The starting design is a 118-residue nanobody that sits against a largely helical, lysine-rich patch of its target, a DUF302 domain-containing protein from Gammaproteobacteria.

Target sequence: MKRTKVNLSVTDSAESLTKSLQEKGFKLFCDIDHQANANGVDLEMPASRVLIFGNPVAGTKLMQVDIAMSLDLPLRIAIVDIDGETLIIHQTSEDYCRNYQVEHHPVLKKVEELFATLVSEI

Starting nanobody: QWQLVESGGGLVQAGGSLRLSCTASGFTVSRVNMGWYRQTAGNEREWVAFIFTDGDTNYADSVKGRFTISRDNAKNTVYLQMNSLKPEDTAVYYCAADDPRSPFIEHWGQGTPVTVSS

Here is the predicted structure of the unmutated complex.
């Protein structure tokens, strides 16, 4: 996985990412607020959000390479607080190649370019 | 308006070589990710080779070591050099350019047929 420090809060980073995803034509399927969920059952944890996003073109191209990719789709990006710093966490091409028979398919580099762009725009 | 025009296809004996060309207009080939795909009748298009804006290249395993993708910025053209051709390489070859505004949306050329006889 790749971890990148950013200068915004978890909340502001998630809002920035959501805007960027929508501008790029992605649907945001879920915005999971793990801290709010934990607070709902009287447990404490640091801020942690997961954005789940995709579109039919991106998902289909990945699953055409290996249908088992269905386990890791739609795409995910995590925004977490670790010791007062906000980190953006996502999978890499190497992570996908470790788990799936996807080789050096160009769609994986396109996913890496997407994540790099999303992080750079925070 | 973006246009992609493929050329260089034809009939070739197994073991032979062809060079496909994709000339672009309406955009600069070095500023977008570009690739070659191929399609046989009754099947989905499959990727063959891809060149990224940073110059990185990817190849399908079936063509690795035999095919080379390259770019000539002065001619605004992307090439596919196909060596050691096999009958299995027979297909219509398509040039594609990634849309920079909508990730994973591609602009396609009309295709150029390649037939490799045994």
């Amino acid at each position: 996985m790749k971890r990148t420090k950013v200068n915004l809060s978890v909340t502001d980073s998630a809002e920035s990412l959501t805007k960027s995803l929508q501008e790029k034509g992605f649907k945001l399927f879920c915005d999971i607020d793990h801290q709010a969920n934990a607070n709902g059952v009287d447990l404490e944890m640091p801020a942690s959000r997961v954005l789940i996003f995709g579109n039919p073109v991106a998902g289909t191209k990945l699953m055409q390479v290996d249908i088992a990719m269905s386990l890791d789709l739609p795409l995910r990006i995590a925004i977490v607080d670790i010791d007062g710093e906000t980190l953006i966490i996502h999978q890499t091409s190497e992570d996908y190649c470790r788990n799936y028979q996807v080789e050096h398919h160009p769609v994986l580099k396109k996913v890496e370019e997407l994540f790099a762009t999303l992080v750079s725009e925070i | 308006q973006w246009q992609l025009v493929e050329s260089g296809g034809g009939l070739v004996q197994a073991g032979g070589s062809l060079r496909l060309s994709c000339t672009a207009s309406g955009f600069t080939v070095s500023r977008v990710n570009m690739g070659w795909y191929r399609q046989t009748a009754g099947n989905e298009r499959e990727w063959v080779a891809f060149i990224f804006t940073d110059g990185d290249t990817n190849y399908a395993d079936s063509v690795k070591g035999r095919f080379t993708i390259s770019r000539d910025n002065a001619k605004n053209t992307v090439y596919l050099q196909m060596n050691s051709l096999k009958p299995e390489d027979t297909a219509v070859y398509y040039c594609a350019a990634d849309d920079p505004r909508s990730p994973f949306i591609e602009h396609w050329g009309q295709g150029t047929p390649v037939t490799v006889s045994s």

Every structure and binding effect described here is computed, not measured. Residues are numbered sequentially along each chain, without an antibody scheme.

The binder's CDR2 lays F50 and F52 over the helix carrying target P106, K109, K110 and E113, while its D54 and D56 form salt bridges with target K109. In CDR3, F104 nestles among target F26, A58, V107, K110 and V111, and D98 and E106 pair with target lysines. N33 of CDR1 hydrogen-bonds to target E113, and framework W47 rests on target H105 and P106. Each candidate is made from the running best and compared with it.

The first candidate carries S102→R in CDR3, where the serine only grazes target K24. The modelled interaction gets much stronger, and the mutation is kept. Arginine also just grazes K24, though binder D98 now packs against target K110. These contacts hardly explain so large a gain.

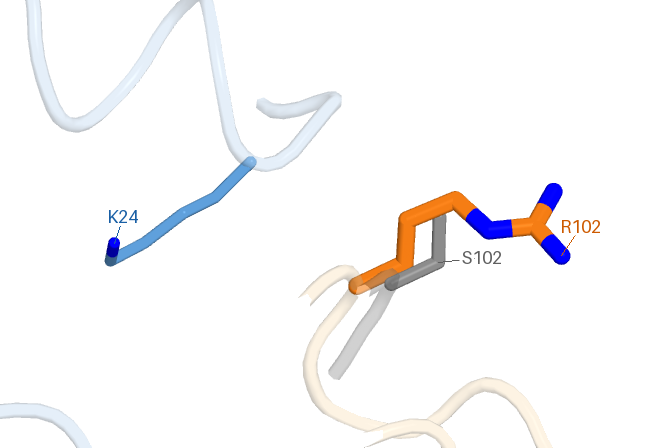
S102→R beside target K24, with the old side chain gray, the new one orange and the target residue blue. Each close-up shows one of several predicted models, with close polar atoms joined by dashes; the text goes by what most predictions agree on, which may be fewer bonds.

D56→N alters a CDR2 aspartate that lies against target K109 and forms a salt bridge with it. The modelled interface deteriorates, so D56 stays. Asparagine keeps only marginal contact with the lysine. Since the two side chains are similar in size, the charge is probably what matters.

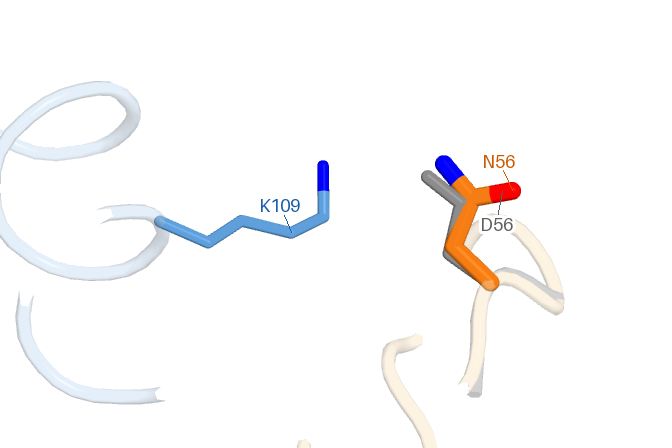
D56→N shown with target K109.

F52→N/P103→Y changes two loops at once. Binder F52 covers target P106, K109 and E113, while binder P103 rests on target K24, F26 and L114. The modelled interaction gets much weaker, and the pair is dropped. No reliable pose emerges, and this candidate alone cannot say which mutation is responsible.

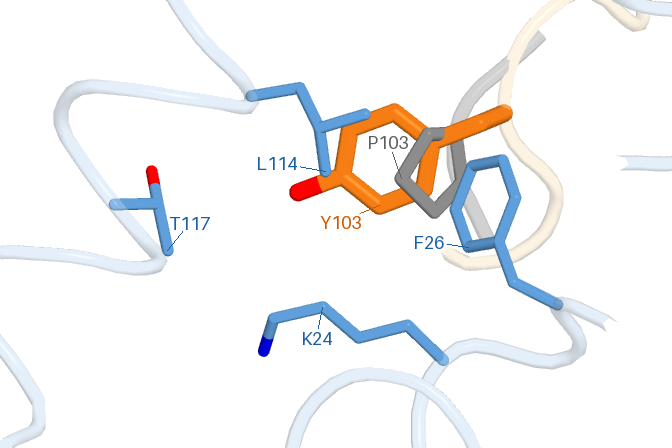
P103→Y shown with target K24, F26, L114 and T117.

In CDR2, N58→F replaces an asparagine that hydrogen-bonds to the backbone of target H104. The modelled interface improves, and this becomes the running best. The ring spreads over target H104, H105, P106 and K109, and binder F52 gains contact with target K110. Broader packing apparently outweighs the lost hydrogen bond.

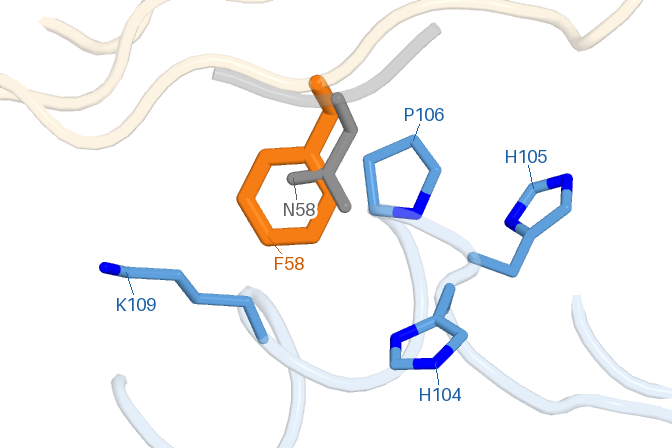
N58→F shown with target H104, H105, P106 and K109.

F52→Y adds a hydroxyl to the ring now lying on target P106, K109, K110 and E113. The modelled interface deteriorates sharply, and F52 is retained. The binder can no longer be placed with confidence. Perhaps the site has no room for the hydroxyl, or buries it without a partner.

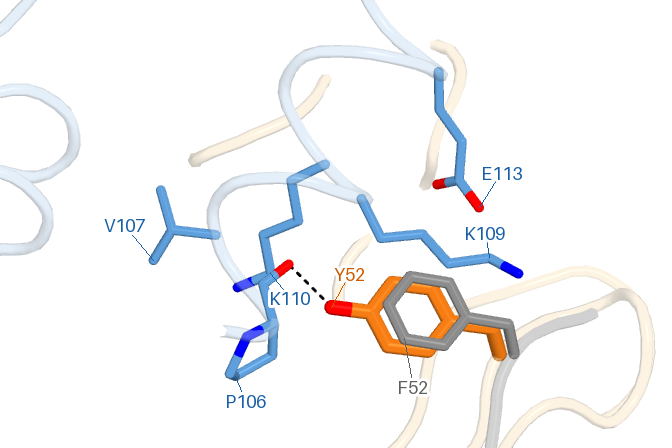
F52→Y amid target P106, V107, K109, K110 and E113.

Nearby, F50→T puts a small polar residue in place of a ring that contacts target P106 and K110. The modelled interaction gets weaker, so F50 stays. Threonine scarcely reaches P106, and binder W47 loses its hydrogen bond to target H105. The short side chain probably leaves this region underfilled.

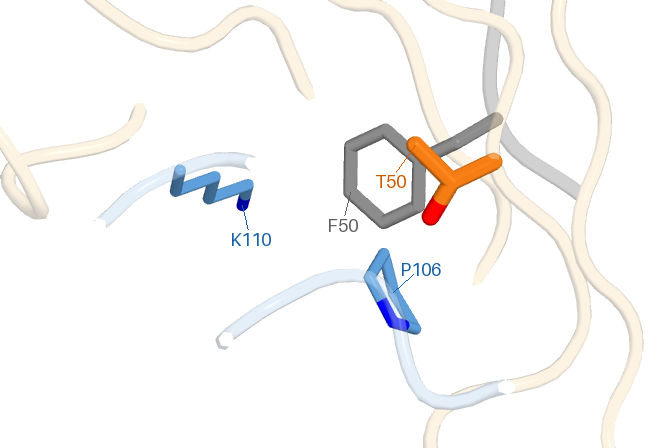
F50→T shown with target P106 and K110.

E106→M swaps out the CDR3 glutamate that forms salt bridges with target K61 and K110. The modelled interaction is essentially unchanged, and the running best stands. Methionine merely brushes K110, and the hydrogen bond from binder W47 to target H105 disappears. The bridges may contribute little overall, as is common for ion pairs competing with water.

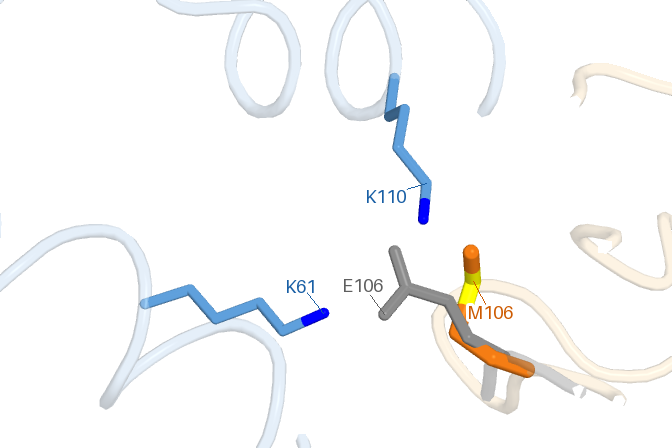
E106→M shown with target K61 and K110.

F52→N now comes alone, replacing the ring on target P106, K109, K110 and E113 with a small amide. The result is a far weaker modelled interaction, and the mutation is discarded. Again there is no dependable pose. This change suffices to account for the earlier pair's loss, probably by removing nonpolar packing.

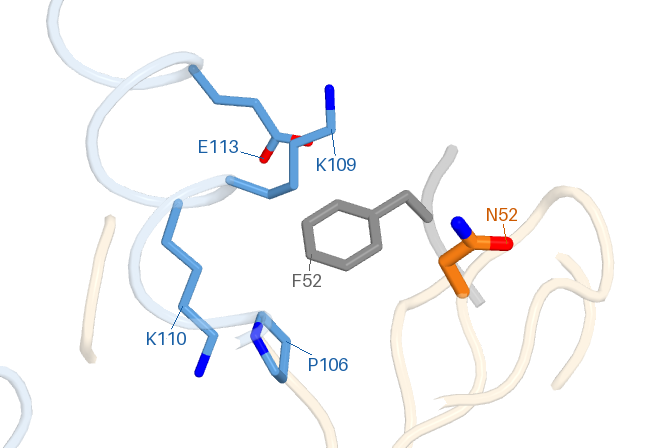
F52→N amid target P106, K109, K110 and E113.

P103→Y, also alone, replaces the CDR3 proline lying against target K24, F26 and L114. The modelled interface holds steady, and proline remains. Tyrosine preserves those contacts and adds a hydrogen bond to target T117, which seems to bring no net benefit.

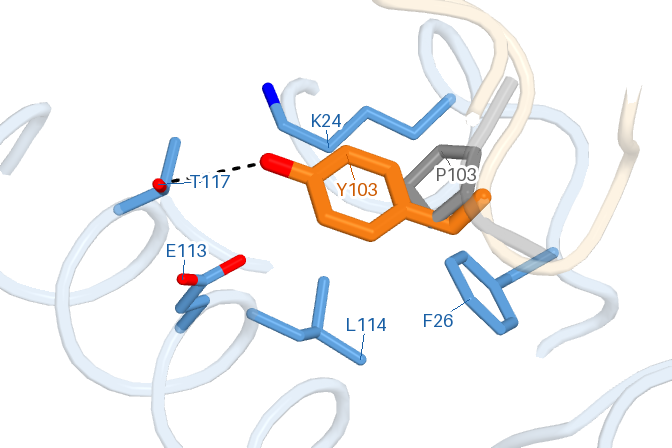
P103→Y shown with target K24, F26, E113, L114 and T117.

With F52→V, a small branched hydrophobe takes over from the ring on target P106, K109, K110 and E113. The modelled interface deteriorates greatly, so F52 stays. Valine only skims K109. Binder F50 shifts from target K110 to K109, binder D54 loses its salt bridge, and binder W47 loses its hydrogen bond. Binder D98 also approaches the like-charged target E113, although the backbone of binder F104 gains a hydrogen bond to target K61. Taken with tyrosine and asparagine, this suggests the site needs both the shape and the nonpolar character of phenylalanine.

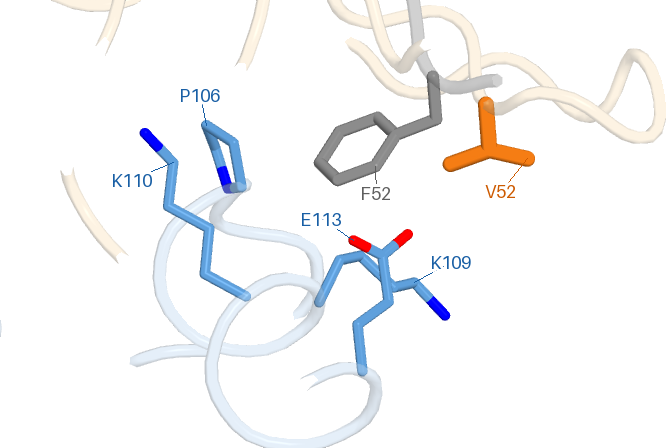
F52→V amid target P106, K109, K110 and E113.

R101→D/I105→Q changes two CDR3 residues: an arginine that grazes target E23 and K24, and an isoleucine packed against target V57. The modelled interaction gets stronger, and both mutations are carried forward. Aspartate remains just as peripheral, while glutamine brushes target K61. The backbone of binder F104 gains a hydrogen bond to that lysine, whereas target K110 loses its packing with binder D98 and its salt bridge with binder E106. The loop may settle better, or added negative charge may suit this lysine-rich surface, but neither mutation can be credited separately.

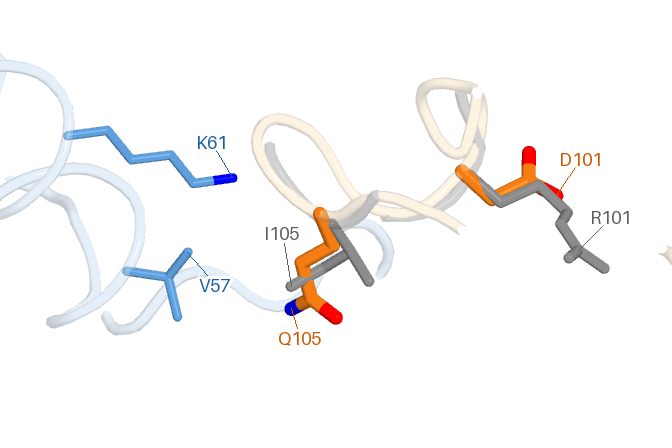
R101→D/I105→Q shown with target V57 and K61.

F58→T revisits the CDR2 ring spanning target H104, H105, P106 and K109. The modelled interaction weakens, and F58 is kept. Threonine hydrogen-bonds to the H104 backbone, as asparagine did, but packs only against P106. Target K110 regains its lost contacts with binder D98 and E106 while losing binder F52. Once more, broad coverage seems worth more here than a hydrogen bond.

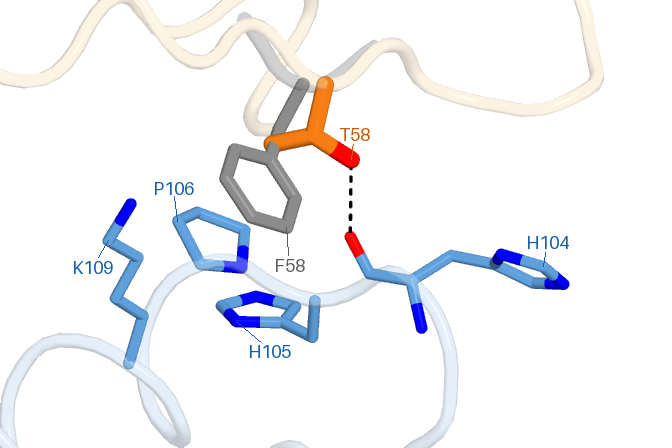
F58→T shown with target H104, H105, P106 and K109.

In CDR1, N33→M replaces the asparagine hydrogen-bonded to target E113. The modelled interface deteriorates markedly, so N33 stays. Methionine leans on target K110 instead, which loses binder F50 but regains its bridge to binder E106. Binder F104 loses both target F26 and its bond to target K61, and binder D54 ends up near the like-charged target E113. The longer side chain probably disturbs its neighbours as well as sacrificing a polar contact.

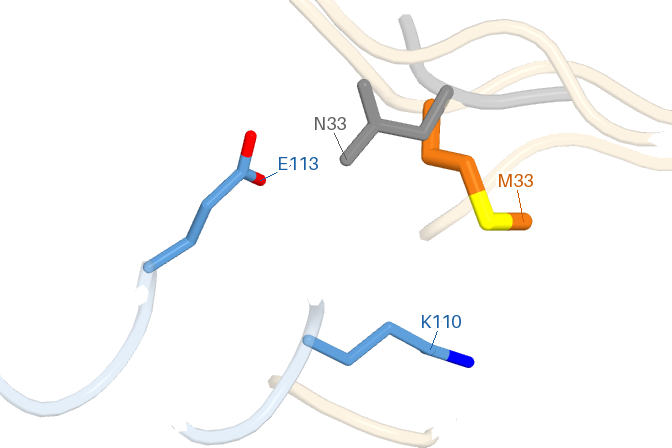
N33→M shown with target K110 and E113.

D101→E lengthens a CDR3 acid that only just reaches target E23 and K24. The modelled interaction stays about the same, and aspartate is retained. Glutamate makes the same glancing contacts, so the length of this acid appears unimportant.

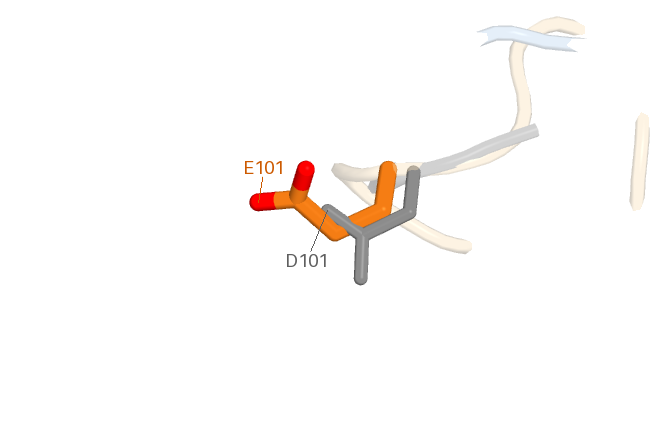
D101→E, with no target residue near enough to be drawn.

P103→L substitutes leucine for the proline on target K24, F26 and L114. This gives a weaker modelled interaction, and proline stays. Leucine contacts target F26 and K110, while neighbouring binder F104 loses F26. Since tyrosine is tolerated, the likely cause is disrupted packing rather than size or a strict need for proline.

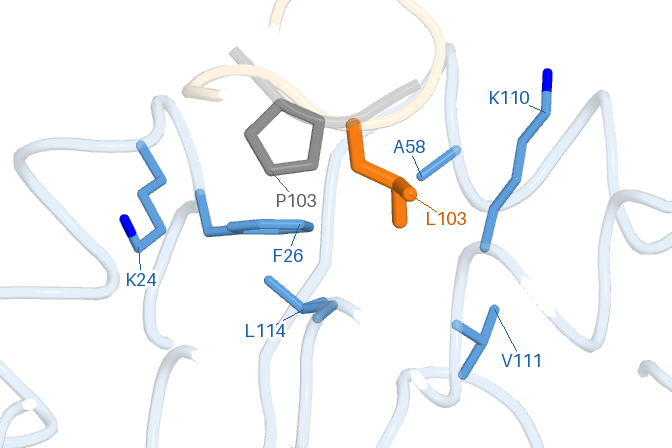
P103→L amid target K24, F26, A58, K110, V111 and L114.

Q105→S shortens the CDR3 glutamine that brushes target K61. The modelled interface neither improves nor deteriorates appreciably, and glutamine remains. Serine makes no persistent contact with the target, suggesting that glutamine's light touch contributes little.

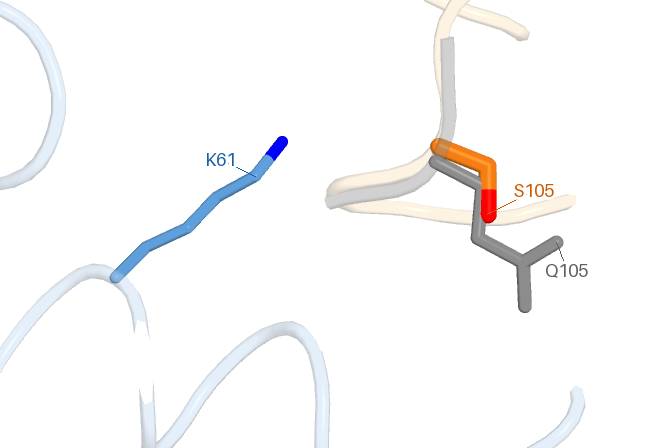
Q105→S shown with target K61.

The best design overall carries N58→F/R101→D/S102→R/I105→Q. Its interface is predicted with confidence, and its modelled interaction is much stronger than that of the starting design.

Final nanobody: QWQLVESGGGLVQAGGSLRLSCTASGFTVSRVNMGWYRQTAGNEREWVAFIFTDGDTFYADSVKGRFTISRDNAKNTVYLQMNSLKPEDTAVYYCAADDPDRPFQEHWGQGTPVTVSS

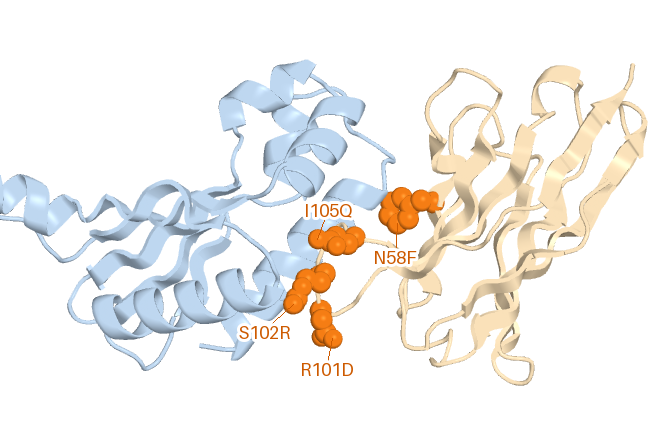
The final complex, with the target pale blue, the binder pale orange and the side chains that differ from the start as orange spheres.

Against this target, the predictions favor phenylalanines at binder positions 50, 52 and 58, together covering target P106 and the long side chains of K109 and K110. Position 52 is the strictest of these, rejecting even tyrosine. Around the rings, they favor binder N33 hydrogen-bonded to target E113 and a negative charge at binder 56 facing target K109. Binder W47, D54, D98 and F104 complete the interface, though no mutation tests them.

In CDR3, the predictions favor arginine at 102, for unclear reasons, and an acid at 101 combined with glutamine or serine at 105. Binder 103 accepts proline or tyrosine, both of which keep contact with target K24, F26 and L114, and the charge at binder 106 appears dispensable. The changes to avoid are shrinking the CDR2 rings, neutralizing binder D56, and placing methionine at binder 33 or leucine at binder 103, both of which cost binder F104 its contact with target F26.